# A nanobody against a Desulfovibrionaceae fatty-acid–CoA ligase

The binder covered a patch of a fatty-acid–CoA ligase from Desulfovibrionaceae made up of a strand, one face of a helix and several neighbouring loops. All structures and effects on binding described here were computed, not measured.

Target sequence: MELAPLTRSVACRRYRDGRMADITDDVATEIRVTLEVAGHGRRTLYAAPIDPEVLALGHAALDLLAPGTIPVVTAAEGLAFVLEARPDPRPGPRPALPGSLPAAALLGLVRRFIAEPGLWDGTGCFHRAALYDTTTGEFVVRAEDIGRHNCLDRLAGFGVRLDLCLPELVLFLSCRVTASMMHKALRAGIRMVVSRSAVTGAALAAAQDAGATLVGFARDAEERFTIFTDPSGRVGL

Starting nanobody (VHH) sequence: QLQLVESGGGLVQAGGSMRLSCAASRNIHDDVVGWHRQAPGKQRELVAKINAGSTNYADSVKGRFTISRDNTKNTVYLQMNSLKVEDTAVYYCAASEYFLYRKYWGQGTQVTVSS

Co-folded model of the target and the binder:
């Protein structure tokens, strides 16, 4: 099935410098994705028209399935997915953390995270997320979507598809870190979160309770970031 | 693994048209696929790219070149119209698994525009 374009052009009017002009401009496209997991429920998601299967896998893994299981797609028709929970064949969890990073290196990574053009050429309204491997020094996977929670689901879906050890990776986010975002990251096993944007007090409390690292206001143009909590010392000088 | 095979290059007179094809070894609907070119003595440059129906073009080819995709054939095309001598280059197909930070290249096809 061929998905819709990421954007479509619409006729509209632009006000600029005291003038109205007839122009065309782009709007983002949304798709409606449904998933059903036997014994675990159904979900409807609204997302960018990008890899709906990886979104469904990640959402099921993070929000529907019990620990120790992974989702498997057993049927798909258009944007409707049927999944099953299977035993997770991966080794049982061990305490895992990303390697520590010098503060200057973290700023450089924030710059790399946001400098690359998105799939929506020009400036889009898409949220970004990426996973960085401190051992290899490379970003491993990224996600873009109109919904910030969808970005985490997509990263977890790649985790299932590629058998990634998410606890060893650093999560970079373009969006605010709310309680729901932080809890979803923790459900994925993430223990270090770096956001370009603000964090809420409830997100901070969730990170502290989990012993996770939470960095916000990571502003490459201002050459700064704020360490809200870092009990494991993931960021140093 | 992804393999890309270009075809359709050759010699054409200035002002003429030519269509390049890039056949992929798997479905590339979710990939960012593009054409790059390298003229003698110059760096390889992006010409056009397509991702899920969104397209982008280098300024030097905008309005003359069109990138398109046929996902049923796993093939991406570059329609080149109003060709100029300056368009002479080896044209490479590239596909990016954008979300996985992976990029794949074809072997290239020569396009020569004669005056």
């Amino acid at each position: 099935m061929e998905l819709a374009p990421l954007t479509r052009s619409v006729a509209c009017r632009r006000y600029r410098d005291g003038r109205m002009a007839d122009i065309t401009d782009d709007v983002a496209t949304e798709i409606r994705v449904t998933l059903e997991v036997a014994g675990h429920g159904r979900r409807t998601l609204y997302a960018a028209p990008i890899d709906p299967e990886v979104l469904a896998l990640g959402h099921a893994a993070l929000d529907l399935l019990a620990p120790g299981t992974i989702p498997v797609v057993t049927a798909a028709e258009g944007l409707a997915f049927v999944l099953e929970a299977r035993p997770d064949p991966r080794p049982g969890p061990r305490p895992a953390l990303p390697g520590s990073l010098p503060a200057a290196a973290l700023l450089g990574l924030v710059r790399r995270f946001i400098a690359e053009p998105g799939l929506w050429d020009g400036t889009g309204c898409f949220h970004r997320a990426a996973l960085y491997d401190t051992t290899t020094g490379e970003f491993v996977v990224r996600a873009e979507d109109i919904g910030r929670h969808n970005c985490l689901d997509r990263l977890a879906g790649f985790g299932v598809r590629l058998d990634l050890c998410l606890p060893e990776l650093v999560l970079f986010l373009s969006c605010r870190v709310t309680a729901s975002m932080m809890h979803k990251a923790l459900r994925a096993g993430i223990r270090m979160v770096v956001s370009r944007s603000a964090v809420t007090g409830a997100a901070l409390a969730a990170a502290q309770d989990a012993g996770a690292t939470l960095v916000g206001f990571a502003r490459d143009a201002e050459e700064r970031f704020t360490i809200f909590t870092d009990p494991s010392g993931r960021v140093g000088l | 693994q992804l393999q890309l095979v270009e075809s359709g290059g050759g010699l054409v007179q200035a002002g003429g048209s030519m269509r390049l094809s890039c056949a992929a070894s798997r479905n590339i609907h979710d990939d960012v696929v593009g054409w790059h070119r390298q003229a003698p003595g110059k760096q390889r440059e992006l010409v056009a790219k397509i991702n899920a129906g969104s397209t982008n073009y280098a300024d030097s080819v905008k309005g003359r070149f069109t990138i398109s995709r046929d996902n049923t054939k796993n093939t991406v095309y570059l329609q080149m119209n109003s060709l100029k001598v300056e368009d002479t280059a080896v044209y490479y197909c590239a596909a990016s698994e954008y979300f996985l930070y992976r990029k794949y290249w074809g072997q290239g096809t020569q396009v020569t525009v004669s005056s």

Residues were numbered sequentially along each chain, not by an antibody scheme. In the starting design, the binder's CDR3 loop, from Tyr98 to Tyr101, lay along the target strand running from Phe139 to Glu144 and reached the helix at Phe158 and Leu162. In CDR2, binder Ala52 rested against target Leu6.

## CDR3 along the strand and helix

The change Leu100Ile was made to the starting binder, and the predicted outcome was a decline in binding. Leu100 had sat between Val141 of the target strand and Phe158 and Leu162 of the helix. With isoleucine, the binder could not be placed reliably. The two side chains are equal in size, so branching nearer the backbone probably suited this space less well. The starting design remained the running best.

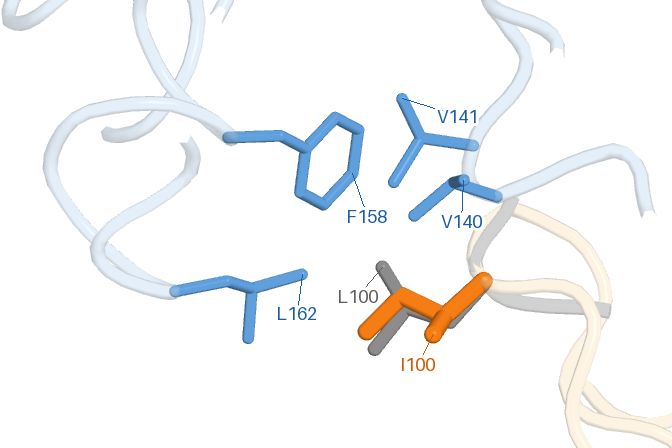
Leu100Ile beside target Val141, Phe158 and Leu162, with the old side chain in gray, the new one in orange and target residues in blue. Only one of the repeated predictions is pictured each time, with dashes for its possible hydrogen bonds; the text follows the consensus of the predictions, so the two can differ.

Glu97His, compared with the running best, produced tighter predicted binding. The glutamate had made no steady contact, whereas histidine hydrogen-bonded to target Asp51 and lay against it and Phe158. Binder Phe99 also reached target Arg154, although binder Tyr98 lost its hold on target Glu144. Replacing a negative charge near an aspartate with a hydrogen-bonding ring plausibly outweighed that loss. His97 was carried forward.

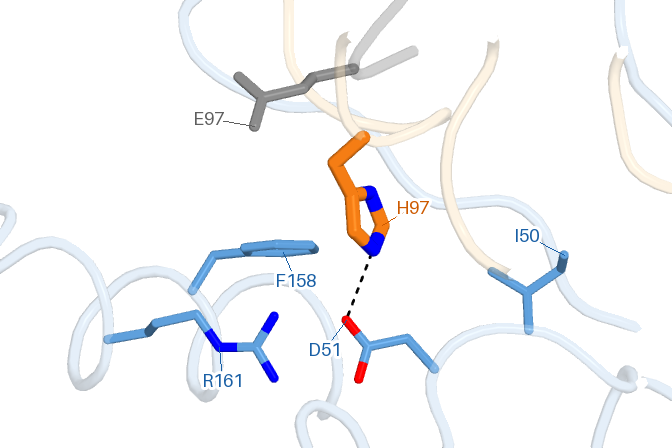
Glu97His with target Ile50, Asp51, Phe158 and Arg161.

The Tyr101Gly design's modelled affinity appeared far lower than that of the running best. The tyrosine had spread across the target strand from Phe139 to Arg142 and touched Glu116, while the glycine design had no dependable pose. Glycine removes the whole ring and loosens the backbone, and either effect could have unsettled CDR3.

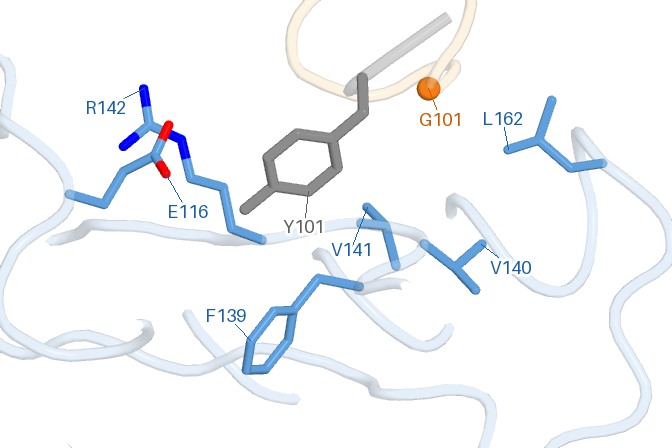
Tyr101Gly laid onto the earlier design's pose, with target Glu116, Phe139 to Arg142 and Leu162.

Phe99Trp was strongly unfavorable for predicted binding. Phe99 had been surrounded by target Ile50, Arg142, Ala143, Glu144, Arg154 and Phe158, with its backbone hydrogen-bonded to that of Arg142. The tryptophan complex was too uncertain to interpret, but the larger double ring may not have fitted such an enclosed site.

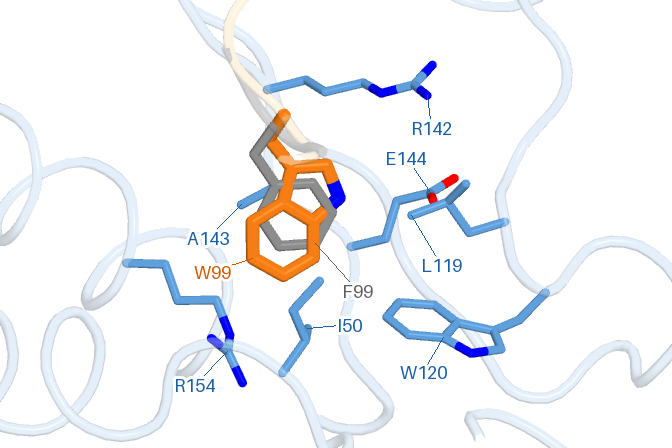
Phe99Trp among target Ile50, Leu119, Trp120, Arg142 to Glu144 and Arg154.

His97Ser was predicted to disfavor complex formation by a wide margin, and it left the binder's position unresolved. Serine can form hydrogen bonds, but it was probably too short to span target Asp51 and Phe158 as histidine had. This suggested that the histidine contributed more than the mere absence of a negative charge.

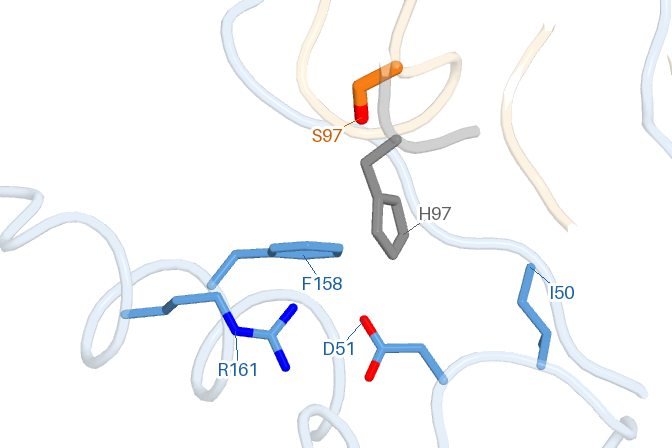
His97Ser near target Ile50, Asp51, Phe158 and Arg161.

Set against the running best, Tyr98Gln roughly matched it in computed binding. Glutamine kept the contact with target Leu119 and the backbone hydrogen bond to Arg142, and it added a contact with Ile50, while binder Phe99 lost touch with target Arg154. A bond made by the backbone needs no particular side chain, which may explain the tolerance. Tyr98 was retained.

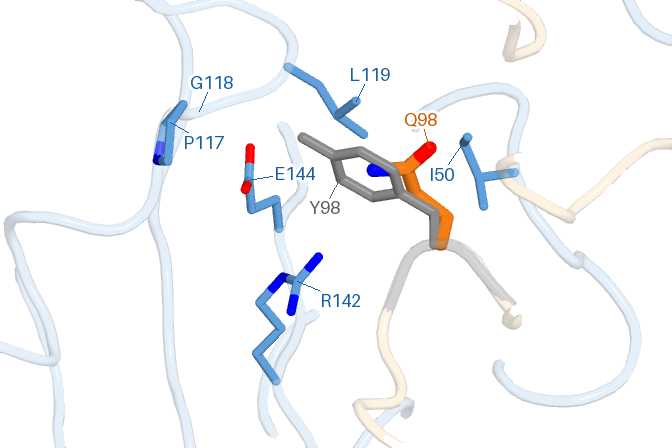
Tyr98Gln with target Ile50, Leu119, Arg142 and Glu144.

## CDR2 and the target's N-terminal loop

The change Ala52Arg was made in CDR2, and the predicted outcome was an improvement in binding. In the running best, alanine had only grazed target Leu6. Arginine lay against target Leu3 and hydrogen-bonded to the backbones of Ala4 and Pro49. It formed no salt bridge, so its advantage seemed to come from reaching loops that a methyl group could not. Arg52 was carried forward with His97.

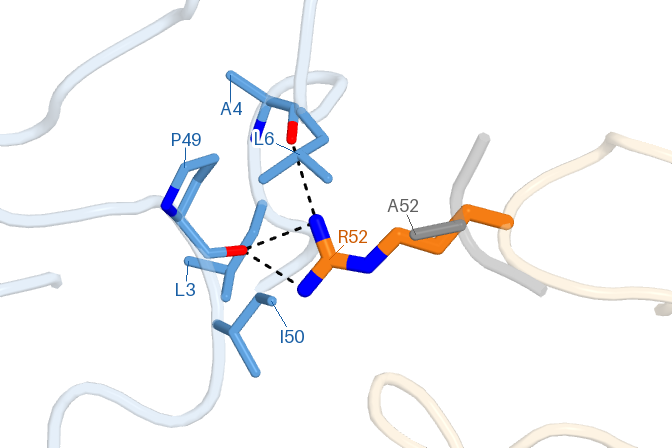
Ala52Arg beside target Leu3, Ala4, Leu6, Pro49 and Ile50.

Compared with this new running best, Arg52Tyr produced looser modelled binding. Tyrosine made contact with target Leu3, Leu6 and Ile50 but gave up the backbone hydrogen bonds. The packing available to a rigid ring apparently did not repay that loss, and arginine stayed.

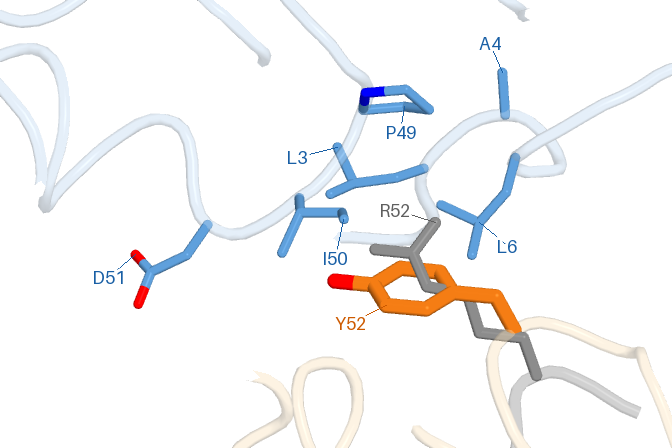
Arg52Tyr with target Leu3, Ala4, Leu6, Pro49 and Ile50.

## CDR3 and CDR1 around target Ile50 and Asp51

The computed affinity of the Phe99Leu design was far below that of the running best. No trustworthy arrangement of the complex emerged. Leucine is hydrophobic too, but it is smaller and lacks a flat face, so it probably could not fill the space that phenylalanine had occupied between target Ile50, the strand and the helix.

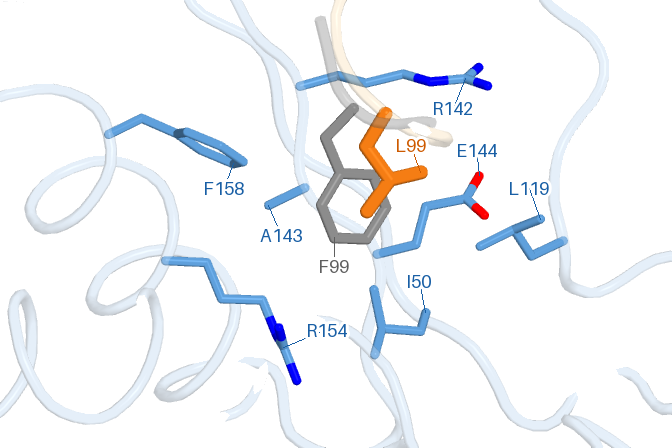
Phe99Leu among target Ile50, Arg142 to Glu144, Arg154 and Phe158.

Asp30Tyr, in CDR1, was unfavorable for predicted binding. Asp30 had touched target Ile50 and Asp51 and hydrogen-bonded to the Asp51 backbone, despite the closeness of the two negative charges. Tyrosine kept the packing and added target Leu3, and binder Phe99 gained contact with target Leu119. However, the backbone bond disappeared, as did the bond from binder His97 to target Asp51. These polar links seemed to matter more than the added surface.

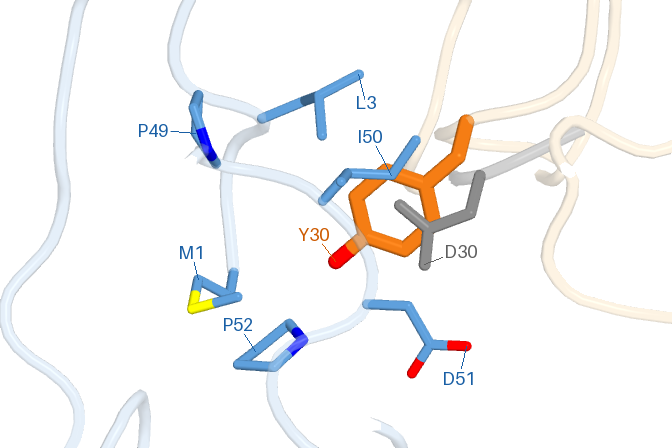
Asp30Tyr near target Met1, Leu3, Ile50 and Asp51.

Asp30Thr was expected to disfavor complex formation strongly, and the binder found no well-defined position. Threonine removed the like charge beside target Asp51, but its short, branched side chain may have been unable to reproduce the aspartate's hydrogen bond to the target backbone.

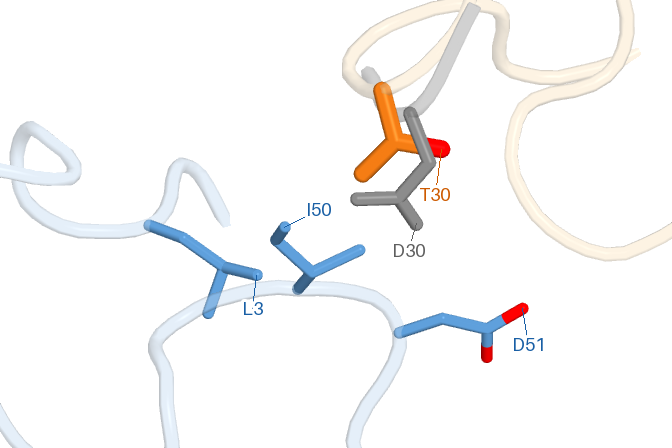
Asp30Thr laid onto the earlier design's pose, with target Leu3, Ile50 and Asp51.

Asp30Arg greatly underperformed the running best in predicted binding. Charge alone would have argued for an arginine next to target Asp51, yet the modelled complex was too doubtful to establish any such pairing. Aspartate accepts hydrogen bonds whereas arginine donates them, so the bond to the target backbone was a likely casualty.

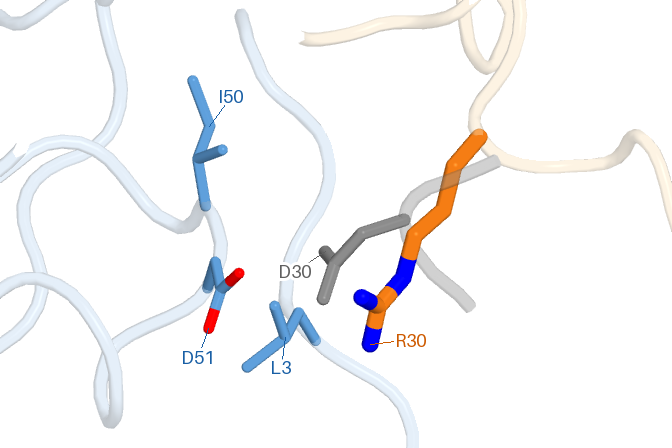
Asp30Arg beside target Leu3, Ile50 and Asp51.

The change Phe99Tyr was made in CDR3, and the computed outcome was a decline in binding. Tyrosine preserved all of the phenylalanine's contacts and added a hydrogen bond to the backbone of target Glu144, so the contacts did not explain the result. One possibility was that burying the hydroxyl cost more than the new bond returned.

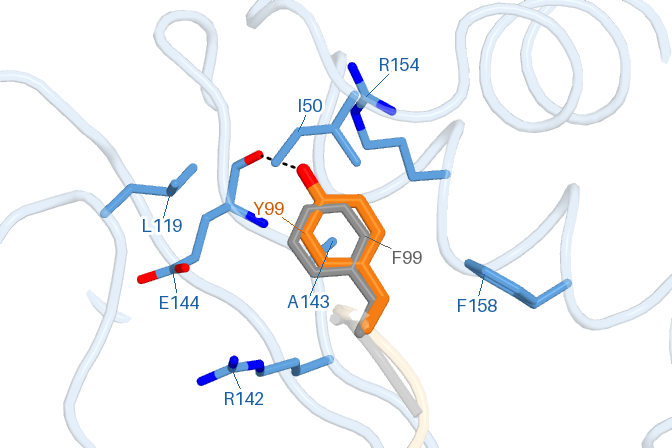
Phe99Tyr with target Ile50, Arg142 to Glu144, Arg154 and Phe158.

Asp30Lys, compared with the running best, produced much looser predicted binding. Its placement on the target was uncertain, so no new contacts could be assigned. Like arginine, lysine is long, positive and unable to accept a hydrogen bond through its charged tip, which probably made it a poor partner for the backbone of target Asp51. Asp30 stayed.

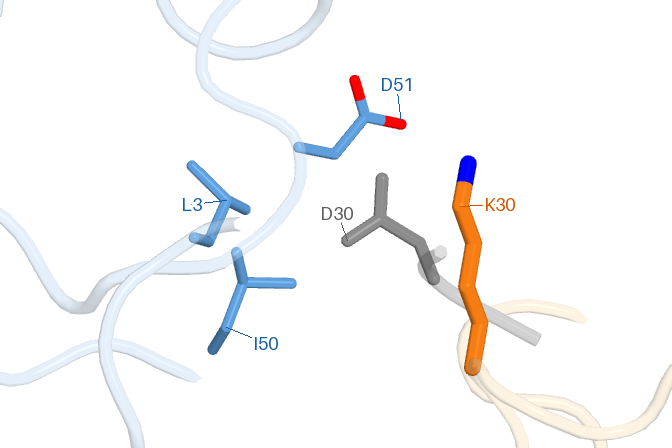
Asp30Lys near target Leu3, Ile50 and Asp51.

## CDR2 beside target Leu6

The Arg52Leu design's modelled affinity seemed about the same as that of the running best. Leucine exchanged the contact with target Leu3 and the bonds to Ala4 and Pro49 for nonpolar contacts with Leu6 and Ile50. Those hydrogen bonds therefore appeared replaceable. Tyrosine had reached the same nonpolar residues and fared worse, perhaps because its shape fitted them less well. Arg52 was kept.

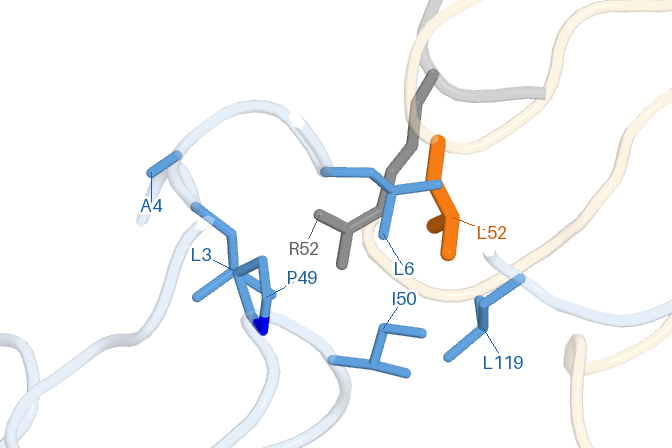
Arg52Leu with target Leu3, Ala4, Leu6, Pro49 and Ile50.

Asn51Phe in the binder was favorable for predicted binding. The asparagine had had no lasting contact with the target, whereas phenylalanine bridged Leu6 and Leu119, on separate target loops. Binder Tyr98 also gained contact with target Trp120, while binder Arg52 lost its bond to target Ala4. Covering the leucines with a nonpolar ring probably accounted for the gain, and Phe51 was carried forward.

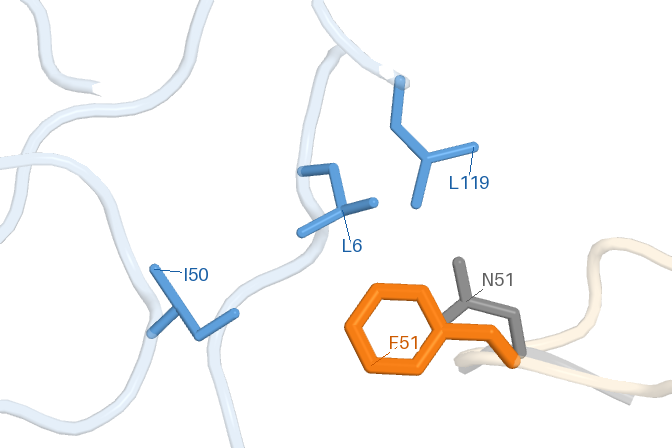
Asn51Phe beside target Leu6, Ile50 and Leu119.

## The whole interface

The best design overall was Asn51Phe/Ala52Arg/Glu97His. Its predicted binding was far better than that of the starting design, and its interface was modelled with confidence.

Final sequence: QLQLVESGGGLVQAGGSMRLSCAASRNIHDDVVGWHRQAPGKQRELVAKIFRGSTNYADSVKGRFTISRDNTKNTVYLQMNSLKVEDTAVYYCAASHYFLYRKYWGQGTQVTVSS

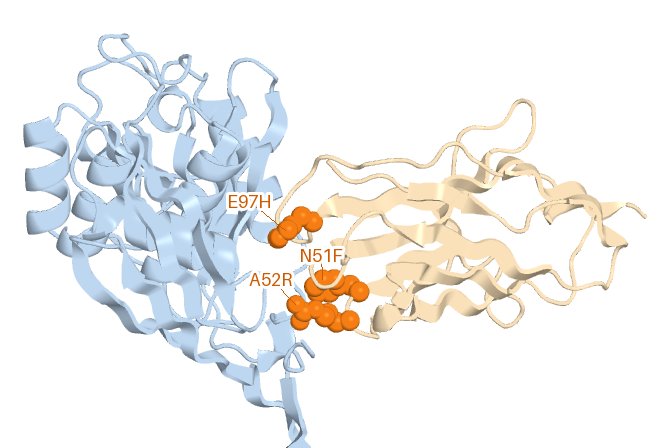
The whole final complex, with the target in pale blue, the binder in pale orange and the side chains that differ from the start as orange spheres.

The predictions favored a binder anchored by CDR3 on the target's strand and helix, with phenylalanine at 99, leucine at 100 and a broad side chain such as tyrosine at 101. Position 99 was exacting, since larger, smaller and hydroxylated replacements all fared worse. Position 98 accepted either tyrosine or glutamine.

At target Asp51, the predictions favored specific hydrogen-bonding partners: histidine at binder position 97 and, despite the like charge, aspartate at 30. In CDR2 they favored a nonpolar ring at 51 to cover target Leu6 and Leu119, and arginine or leucine at 52 to reach the nearby loops.

The choices to avoid, by the same predictions, were isoleucine at binder position 100, glycine at 101, serine or glutamate at 97, alanine or tyrosine at 52, and every replacement tried for Asp30, including the positive residues that simple charge matching would have suggested.